Engineer: The target is the bacterial redox-sensing transcriptional repressor Rex: MKYNYSDIPEITVRRLSVYFHILKCLKDNNVEFISSKQLASLAHTNAVSVRKDFSYFGEFGKKHIGYNVNYLMKSIMKILNISKKNSYIIVGYGNLGTAISFFPGFKDENFFLKGIFDIKEEIIGKEPIEGVKVMHIDELNDFVKENRIKFAILSTPMNVAQVVSEKLAKAGIKGILNMTGRHIRVPEKTLVFDINIVTGLEWLSYFISKKGDKK

The starting minibinder is: STEEEKEINRKIIIILEMLKAELEIVLKQAQDRLADPNNDDETREMLRPIIRFLQKMIAFSQMMIDELKAAN

Here is the predicted structure of the unmutated complex.
């Protein structure tokens, strides 16, 4: 990765999304170049902000000509994909799902745990990870579609793995890390990778919980 | 810490090493799949975040192993 997005202000990242949509419209209308003033006007900001935003990624503009629309659009898409694409959910919040949810390094690397799903009423509504509530699996379809989630970790019991995997695929999940220990069948367009150490991971979660016990 | 805590840590290290090894196998599978010239763009774009996720899980597992070994 050429870019260290952690050094880029959040407001700049948000404005890049606005710029992308404007540039896409311009490209669709065969506009080859746009000035920072024109882009700023369309984005409801100012030319100084536009130039500063793009300075984080190198020099894109040419003096007296402006920005190449296609080149800038492609550059922004690369940056935005790095910053947004890695949202994921966990389905099945037993010992293994709980252990995986404690993996905080993803946040700094643009992987964001957005949701946790289970059927156990005693844990639904709890917030084991700050900002992430356990939701009932019936909310999965709407949540995945609303948040455009493409990636899921499947850590349910074996006996429900197939049914849940079908729900994930139907909801629009494109990639599944299957940690259930059971082979699942989903449409070919859905990528599935089997991680076959479920017993070892269950023991890991058990031992982690015991470090907090009165021993 | 107690000797009992050290024994628990040793068991956790073993489990983490097993997890890391399995993740490395799965990472190889995903990387081989990405290298397939017959992939469409949608498949390629989904494989990249999966590969990055696997890499981060491996790195995190190693960090935990190192921390537990240092504590024992």

Analyst: All structures and effects discussed here come from a structural model, so they are plausible predictions that no measurement has confirmed.

Engineer: What does the swap E22I do to the binder?

Analyst: Predicted affinity decreases. E22, on the binder's first helix, lies against target I195, N196 and I197 and hydrogen-bonds to the N196 backbone. Isoleucine cannot make that side-chain bond and keeps only I197, while binder M57 loses target M179. Any of these losses may contribute.

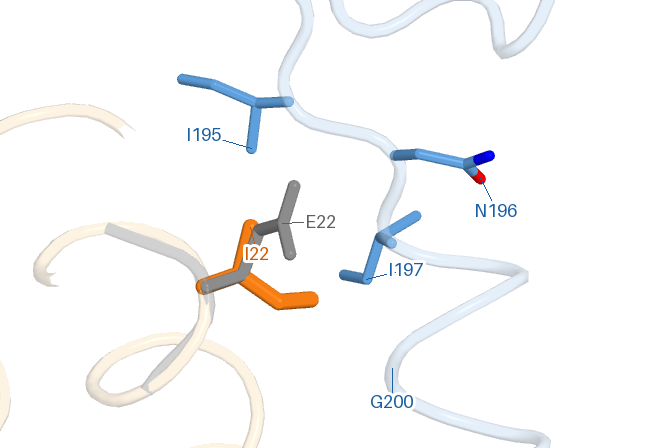
E22I beside target I195, N196 and I197, with the old side chain gray, the new one orange and the target's residues blue. Throughout, dashed lines are the polar contacts of just the one model drawn; the discussion ignores those that don't recur across predictions.

Engineer: How about V26W, a turn further along that helix?

Analyst: The modelled interaction gets much weaker. Binder V26 rests on the hydrophobic target strand residues F193 and I195. With tryptophan there, the model cannot place the binder reliably, which suggests that the indole is too large for the space valine fills.

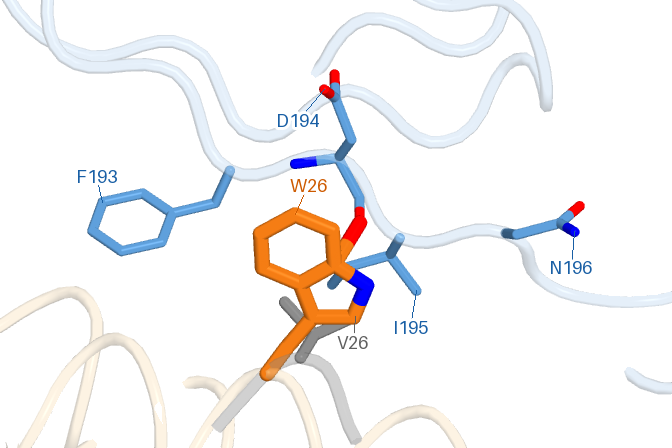
V26W with target F193, D194, I195 and N196.

Engineer: What happens with M46L, on the second helix?

Analyst: Predicted affinity is about the same, so the swap is not kept. Methionine reaches target K150, F151, K174, G175 and L191, whereas leucine retains K174 and L191. Elsewhere, binder P49 gains target F111, and binder I12 and L16 lose target F207 and L204, respectively. Methionine's long reach appears dispensable.

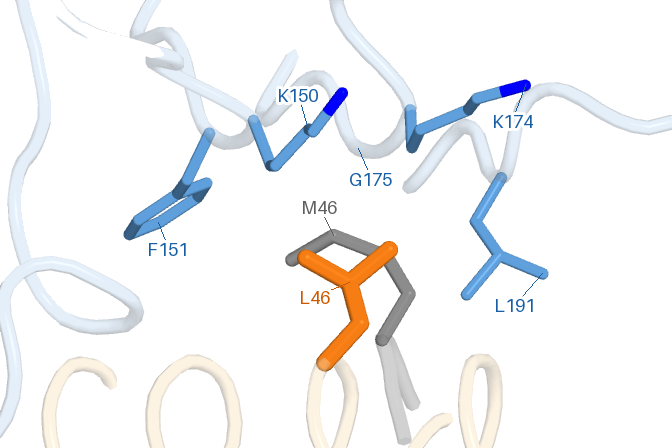
M46L among target K150, F151, K174, G175 and L191.

Engineer: And a proline in the first helix, E22P?

Analyst: The modelled interaction is essentially unchanged, and glutamate stays. Proline often strains a helix, and like isoleucine it touches only target I197, without the hydrogen bond to N196. Losing that bond therefore cannot by itself explain E22I. The contacts at this position don't show why the two differ.

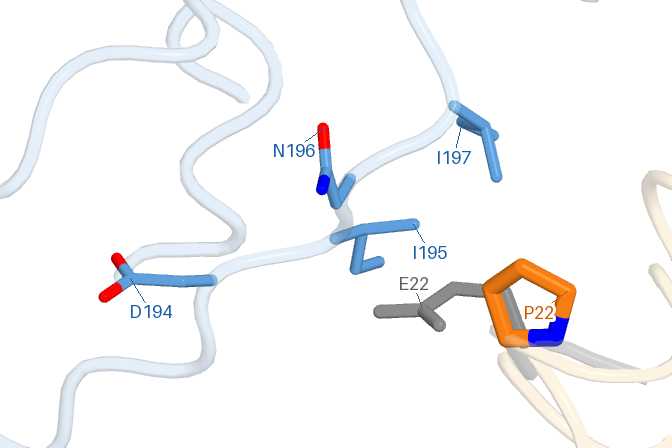
E22P next to target D194, I195, N196 and I197.

Engineer: How does the A30Y mutant fare?

Analyst: Predicted affinity decreases sharply. Binder A30, on the first helix, sets its methyl group against target F193, and the mutant has no dependable bound arrangement. The helix probably passes too close to the target strand to admit an aromatic ring.

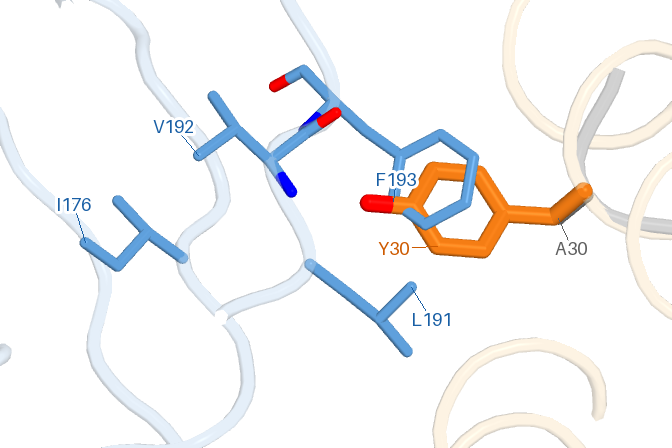
A30Y near target I176, L191, V192 and F193.

Engineer: What about I50S?

Analyst: It makes the modelled interaction far weaker. On the binder's second helix, I50 sits against the rings of target F151 and F193. No trustworthy complex emerges with serine, whose small, polar side chain would likely cover this hydrophobic patch poorly.

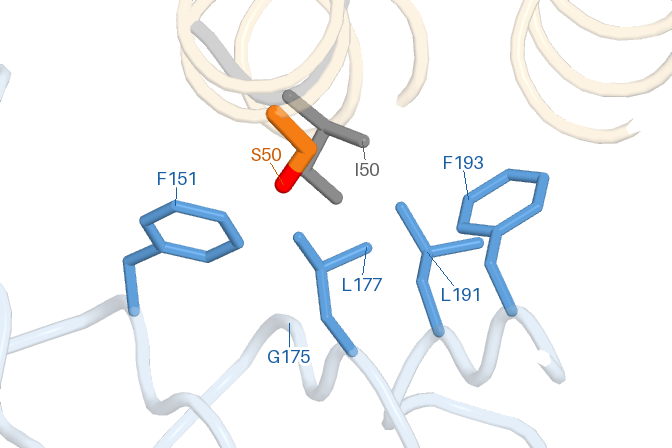
I50S with target F151, G175, L177, L191 and F193.

Engineer: Suppose I12Q and I50R are made together?

Analyst: There is a large decrease in predicted affinity, and the binder's placement becomes uncertain. Both swaps replace hydrophobic side chains: first-helix I12 touches target F207, and I50 touches target F151 and F193. Burying arginine's charge could be costly, but its effect cannot be separated from glutamine's.

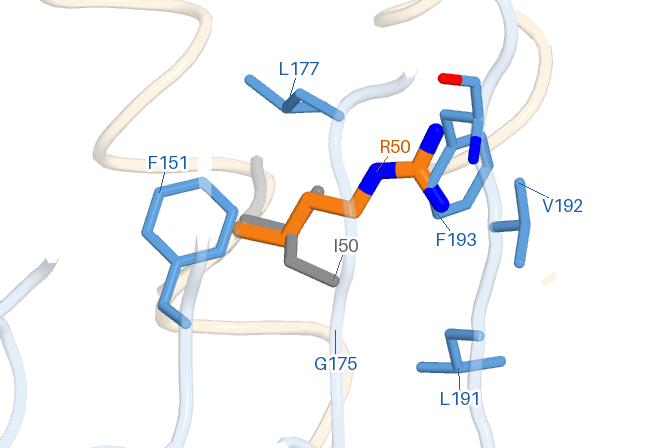
I50R amid target F151, L177, L191 and F193.

Engineer: Back at binder position 46, what does M46V give?

Analyst: Predicted affinity increases, making this the best design so far. Valine keeps only target K174 from methionine's contacts, but other binder residues gain: L23 meets target I195, I50 meets target G175, and E42 forms a salt bridge with target K150. A shorter side chain may let the helices settle more favorably, in a way the larger leucine does not.

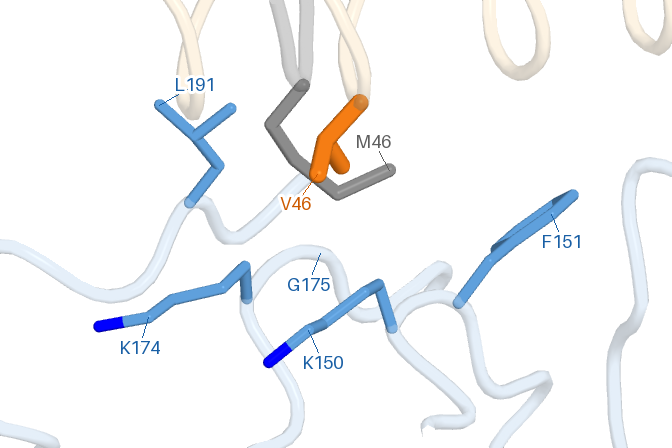
M46V with target K150, F151, K174, G175 and L191.

Engineer: With V46 carried forward, what does L23R do?

Analyst: The modelled interaction weakens greatly. Binder L23, on the first helix, now contacts target I195, and arginine leaves the model without a convincing way to dock the binder. A long, charged side chain is presumably a poor partner for that nonpolar surface.

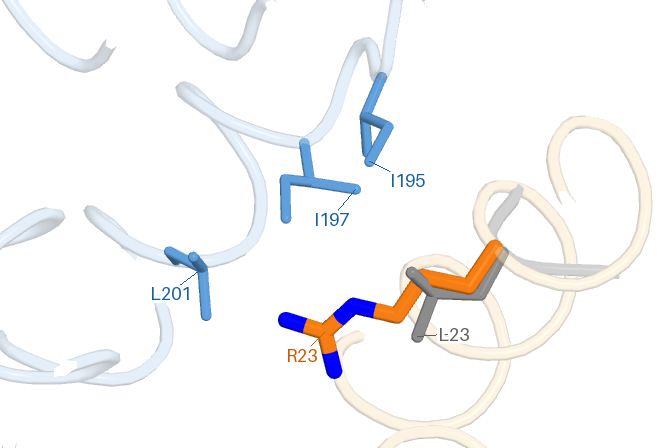
L23R near target I195, I197 and L201.

Engineer: And N9Y, early in the first helix?

Analyst: Predicted affinity goes down. In the best design so far, N9 has no stable contact with the target. Tyrosine touches and hydrogen-bonds to target K211, binder L19 gains target L201, and binder K56 forms a salt bridge with target E109. These gains leave the decrease unexplained.

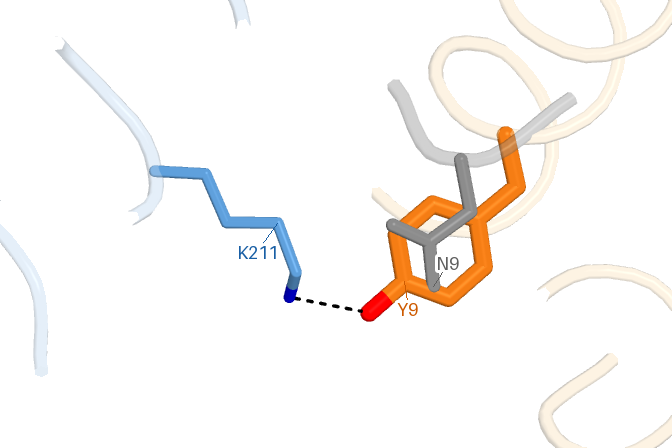
N9Y beside target K211.

Engineer: What is the result of L23K?

Analyst: A much weaker modelled interaction, with no reliable bound structure. Lysine, like arginine, puts a positive charge where leucine meets target I195. Together, these mutants suggest that the site tolerates a long cationic side chain badly.

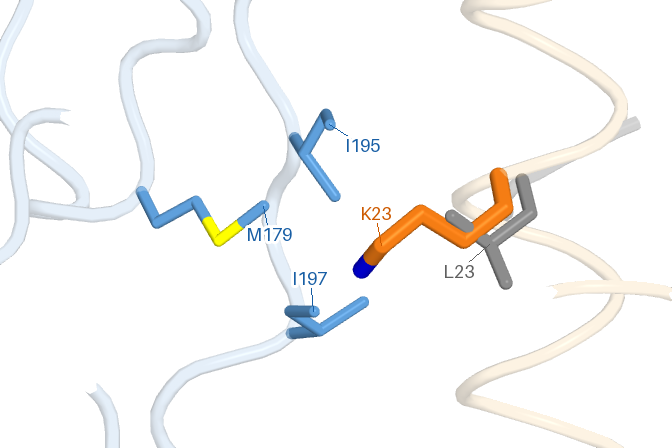
L23K with target M179, I195 and I197.

Engineer: How do I15A and P49L do as a pair?

Analyst: Predicted affinity increases greatly, and both join V46 in the best design so far. On the first helix, I15 contacts target G200 and L204, while alanine only grazes G200. On the second, P49 touches target F111, while leucine also reaches N86 and F151. Binder I12, L19 and E42 gain packing against target W203, L201 and K150, respectively, and binder K11 loses target F207.

Leucine may cover the aromatic patch better and make a more regular helix than proline, and alanine may ease the fit against the target helix. Neither swap appears alone, so the credit belongs to the pair.

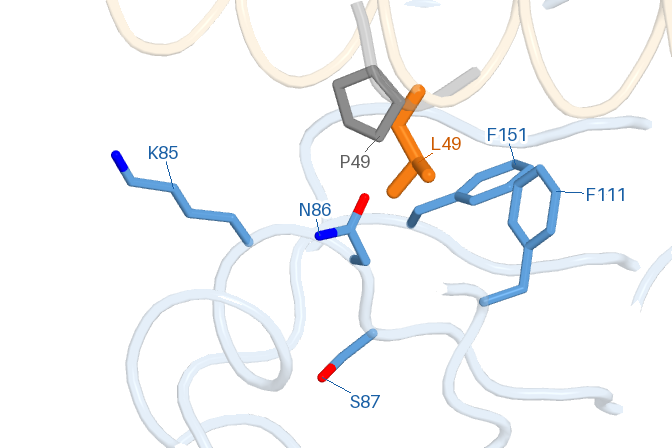
P49L among target K85, N86, S87, F111 and F151.

Engineer: On that background, what does E22D change?

Analyst: The modelled interaction gets stronger, so D22 enters the best design so far. Glutamate here touches target I195 and N196. Aspartate touches I197 instead and preserves the hydrogen bond to the N196 backbone. The shorter acid may make that bond with a better fit, although proline's neutral result on the starting design suggests the bond is not essential.

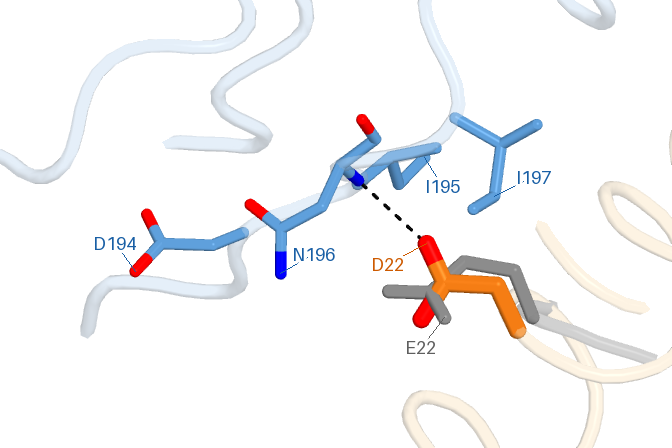
E22D alongside target D194, I195, N196 and I197.

Engineer: What about M57W, on the second helix?

Analyst: Predicted affinity decreases. Methionine contacts target M179, and tryptophan adds F103 and I195, while binder F60 gains target P104 and G105. On the first helix, however, L16 loses target F207, and L19 loses target I197 and L204. The bulky ring seems to gain local contact at the other helix's expense.

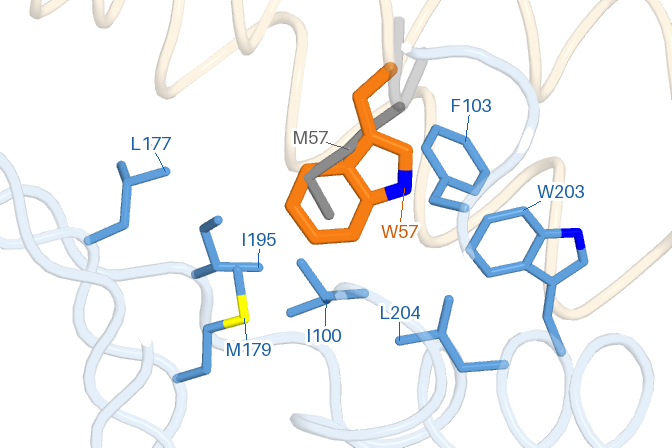
M57W with target F103, L177, M179, I195 and L204.

Engineer: How does I50W turn out?

Analyst: The modelled interaction is far weaker, and no well-defined complex is predicted. Tryptophan is hydrophobic, like the isoleucine lying against target F151 and F193, so its size or shape is the likely problem.

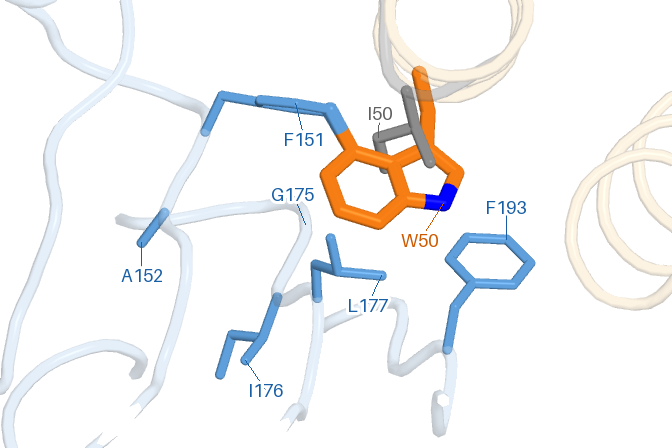
I50W amid target F151, G175, L177 and F193.

Engineer: And A30H?

Analyst: Predicted affinity falls steeply. With histidine replacing the alanine against target F193, the model finds no credible position for the binder. As with tyrosine, the simplest reading is that a ring has too little room here.

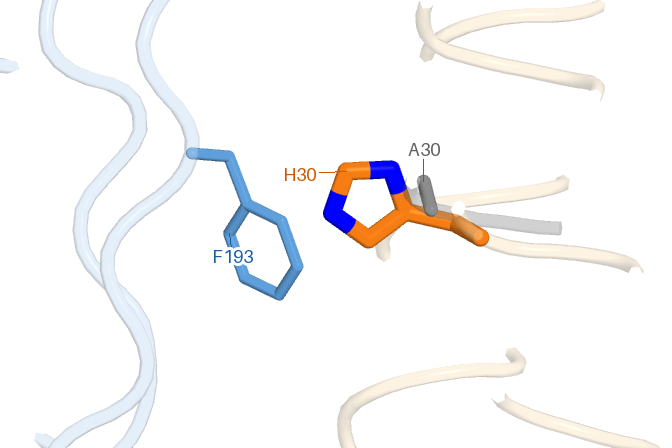
A30H next to target F193.

Engineer: What does I50V do?

Analyst: Predicted affinity holds about level, and I50 stays. Valine maintains the contacts with target F151 and F193, though binder Q29 loses target F193 and binder L54 loses target L177. Compared with serine and tryptophan, it suggests that a compact, branched hydrophobic side chain suits this spot.

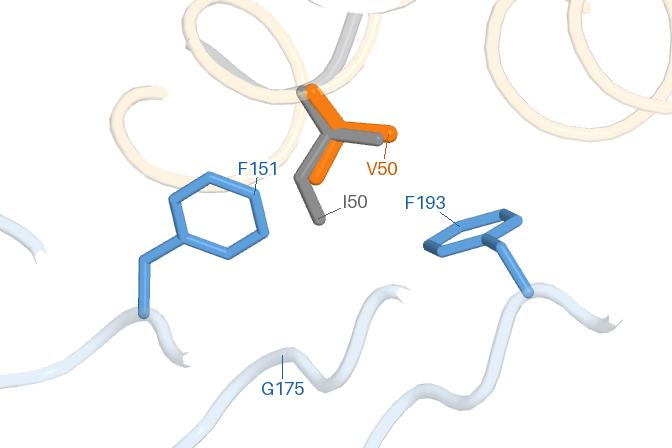
I50V with target F151, G175 and F193.

Engineer: How does F60Q compare with the best design so far?

Analyst: The modelled interaction gets weaker. F60, on the second helix, spans target F103, L204, F207, I208 and K211, whereas glutamine keeps only F103 and L204. Binder L16 trades target F207 for L204, binder M64 trades target K211 for L204 and I208, and binder L54 loses target L177. A polar amide probably cannot replace the ring on this broad, mostly hydrophobic surface.

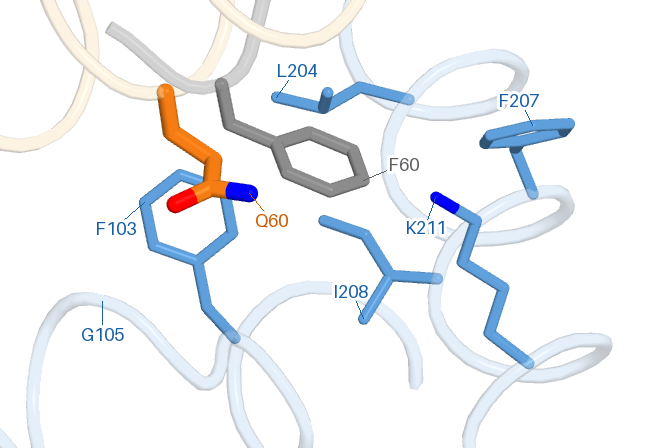
F60Q among target F103, L204, F207, I208 and K211.

Engineer: Which design is best overall?

Analyst: The one carrying I15A, E22D, M46V and P49L. Its predicted affinity is far higher than the starting design's, and its interface is modelled with confidence: STEEEKEINRKIIIALEMLKADLEIVLKQAQDRLADPNNDDETREVLRLIIRFLQKMIAFSQMMIDELKAAN

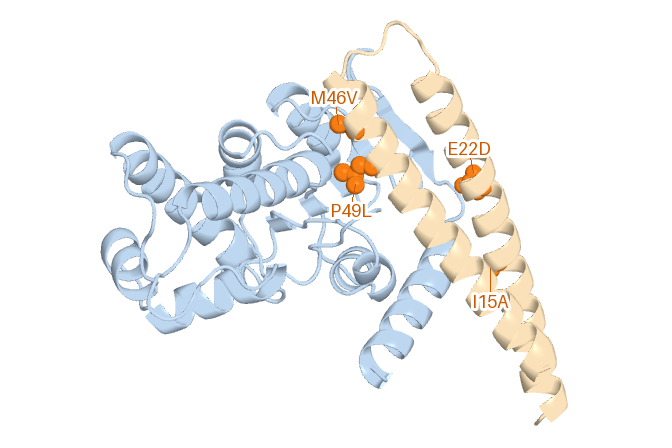
The whole final complex, with the target pale blue, the binder pale orange and the side chains changed by I15A, E22D, M46V and P49L as orange spheres.

Engineer: What does this target want from a binder?

Analyst: The predictions favor two helices presenting a closely fitted hydrophobic face. Binder L23, V26, A30 and I50 cover the target strand residues F151, F193 and I195 and are especially sensitive to the swaps tried. Leucine suits 23, valine 26, alanine 30, and isoleucine or valine 50. Binder L49 and F53 cover the aromatic patch around target F111 and F151. Binder I12, L16, L19 and F60 line the target helix from G200 to K211, with phenylalanine preferred to glutamine at 60.

Smaller side chains are sometimes favored: valine at binder position 46, aspartate at 22 with its hydrogen bond to the target backbone, and alanine at 15 when paired with leucine at 49. Salt bridges also link binder E42, E45 and E67 to target lysines, and binder R52 and K56 to target E109, though no swap tests them directly.

The predictions argue against large rings at binder positions 26, 30, 50 and 57, tyrosine at 9, isoleucine at 22, positive charge at 23 and polar side chains at 50. They favor a side chain that fits its space over one that simply touches more of the target.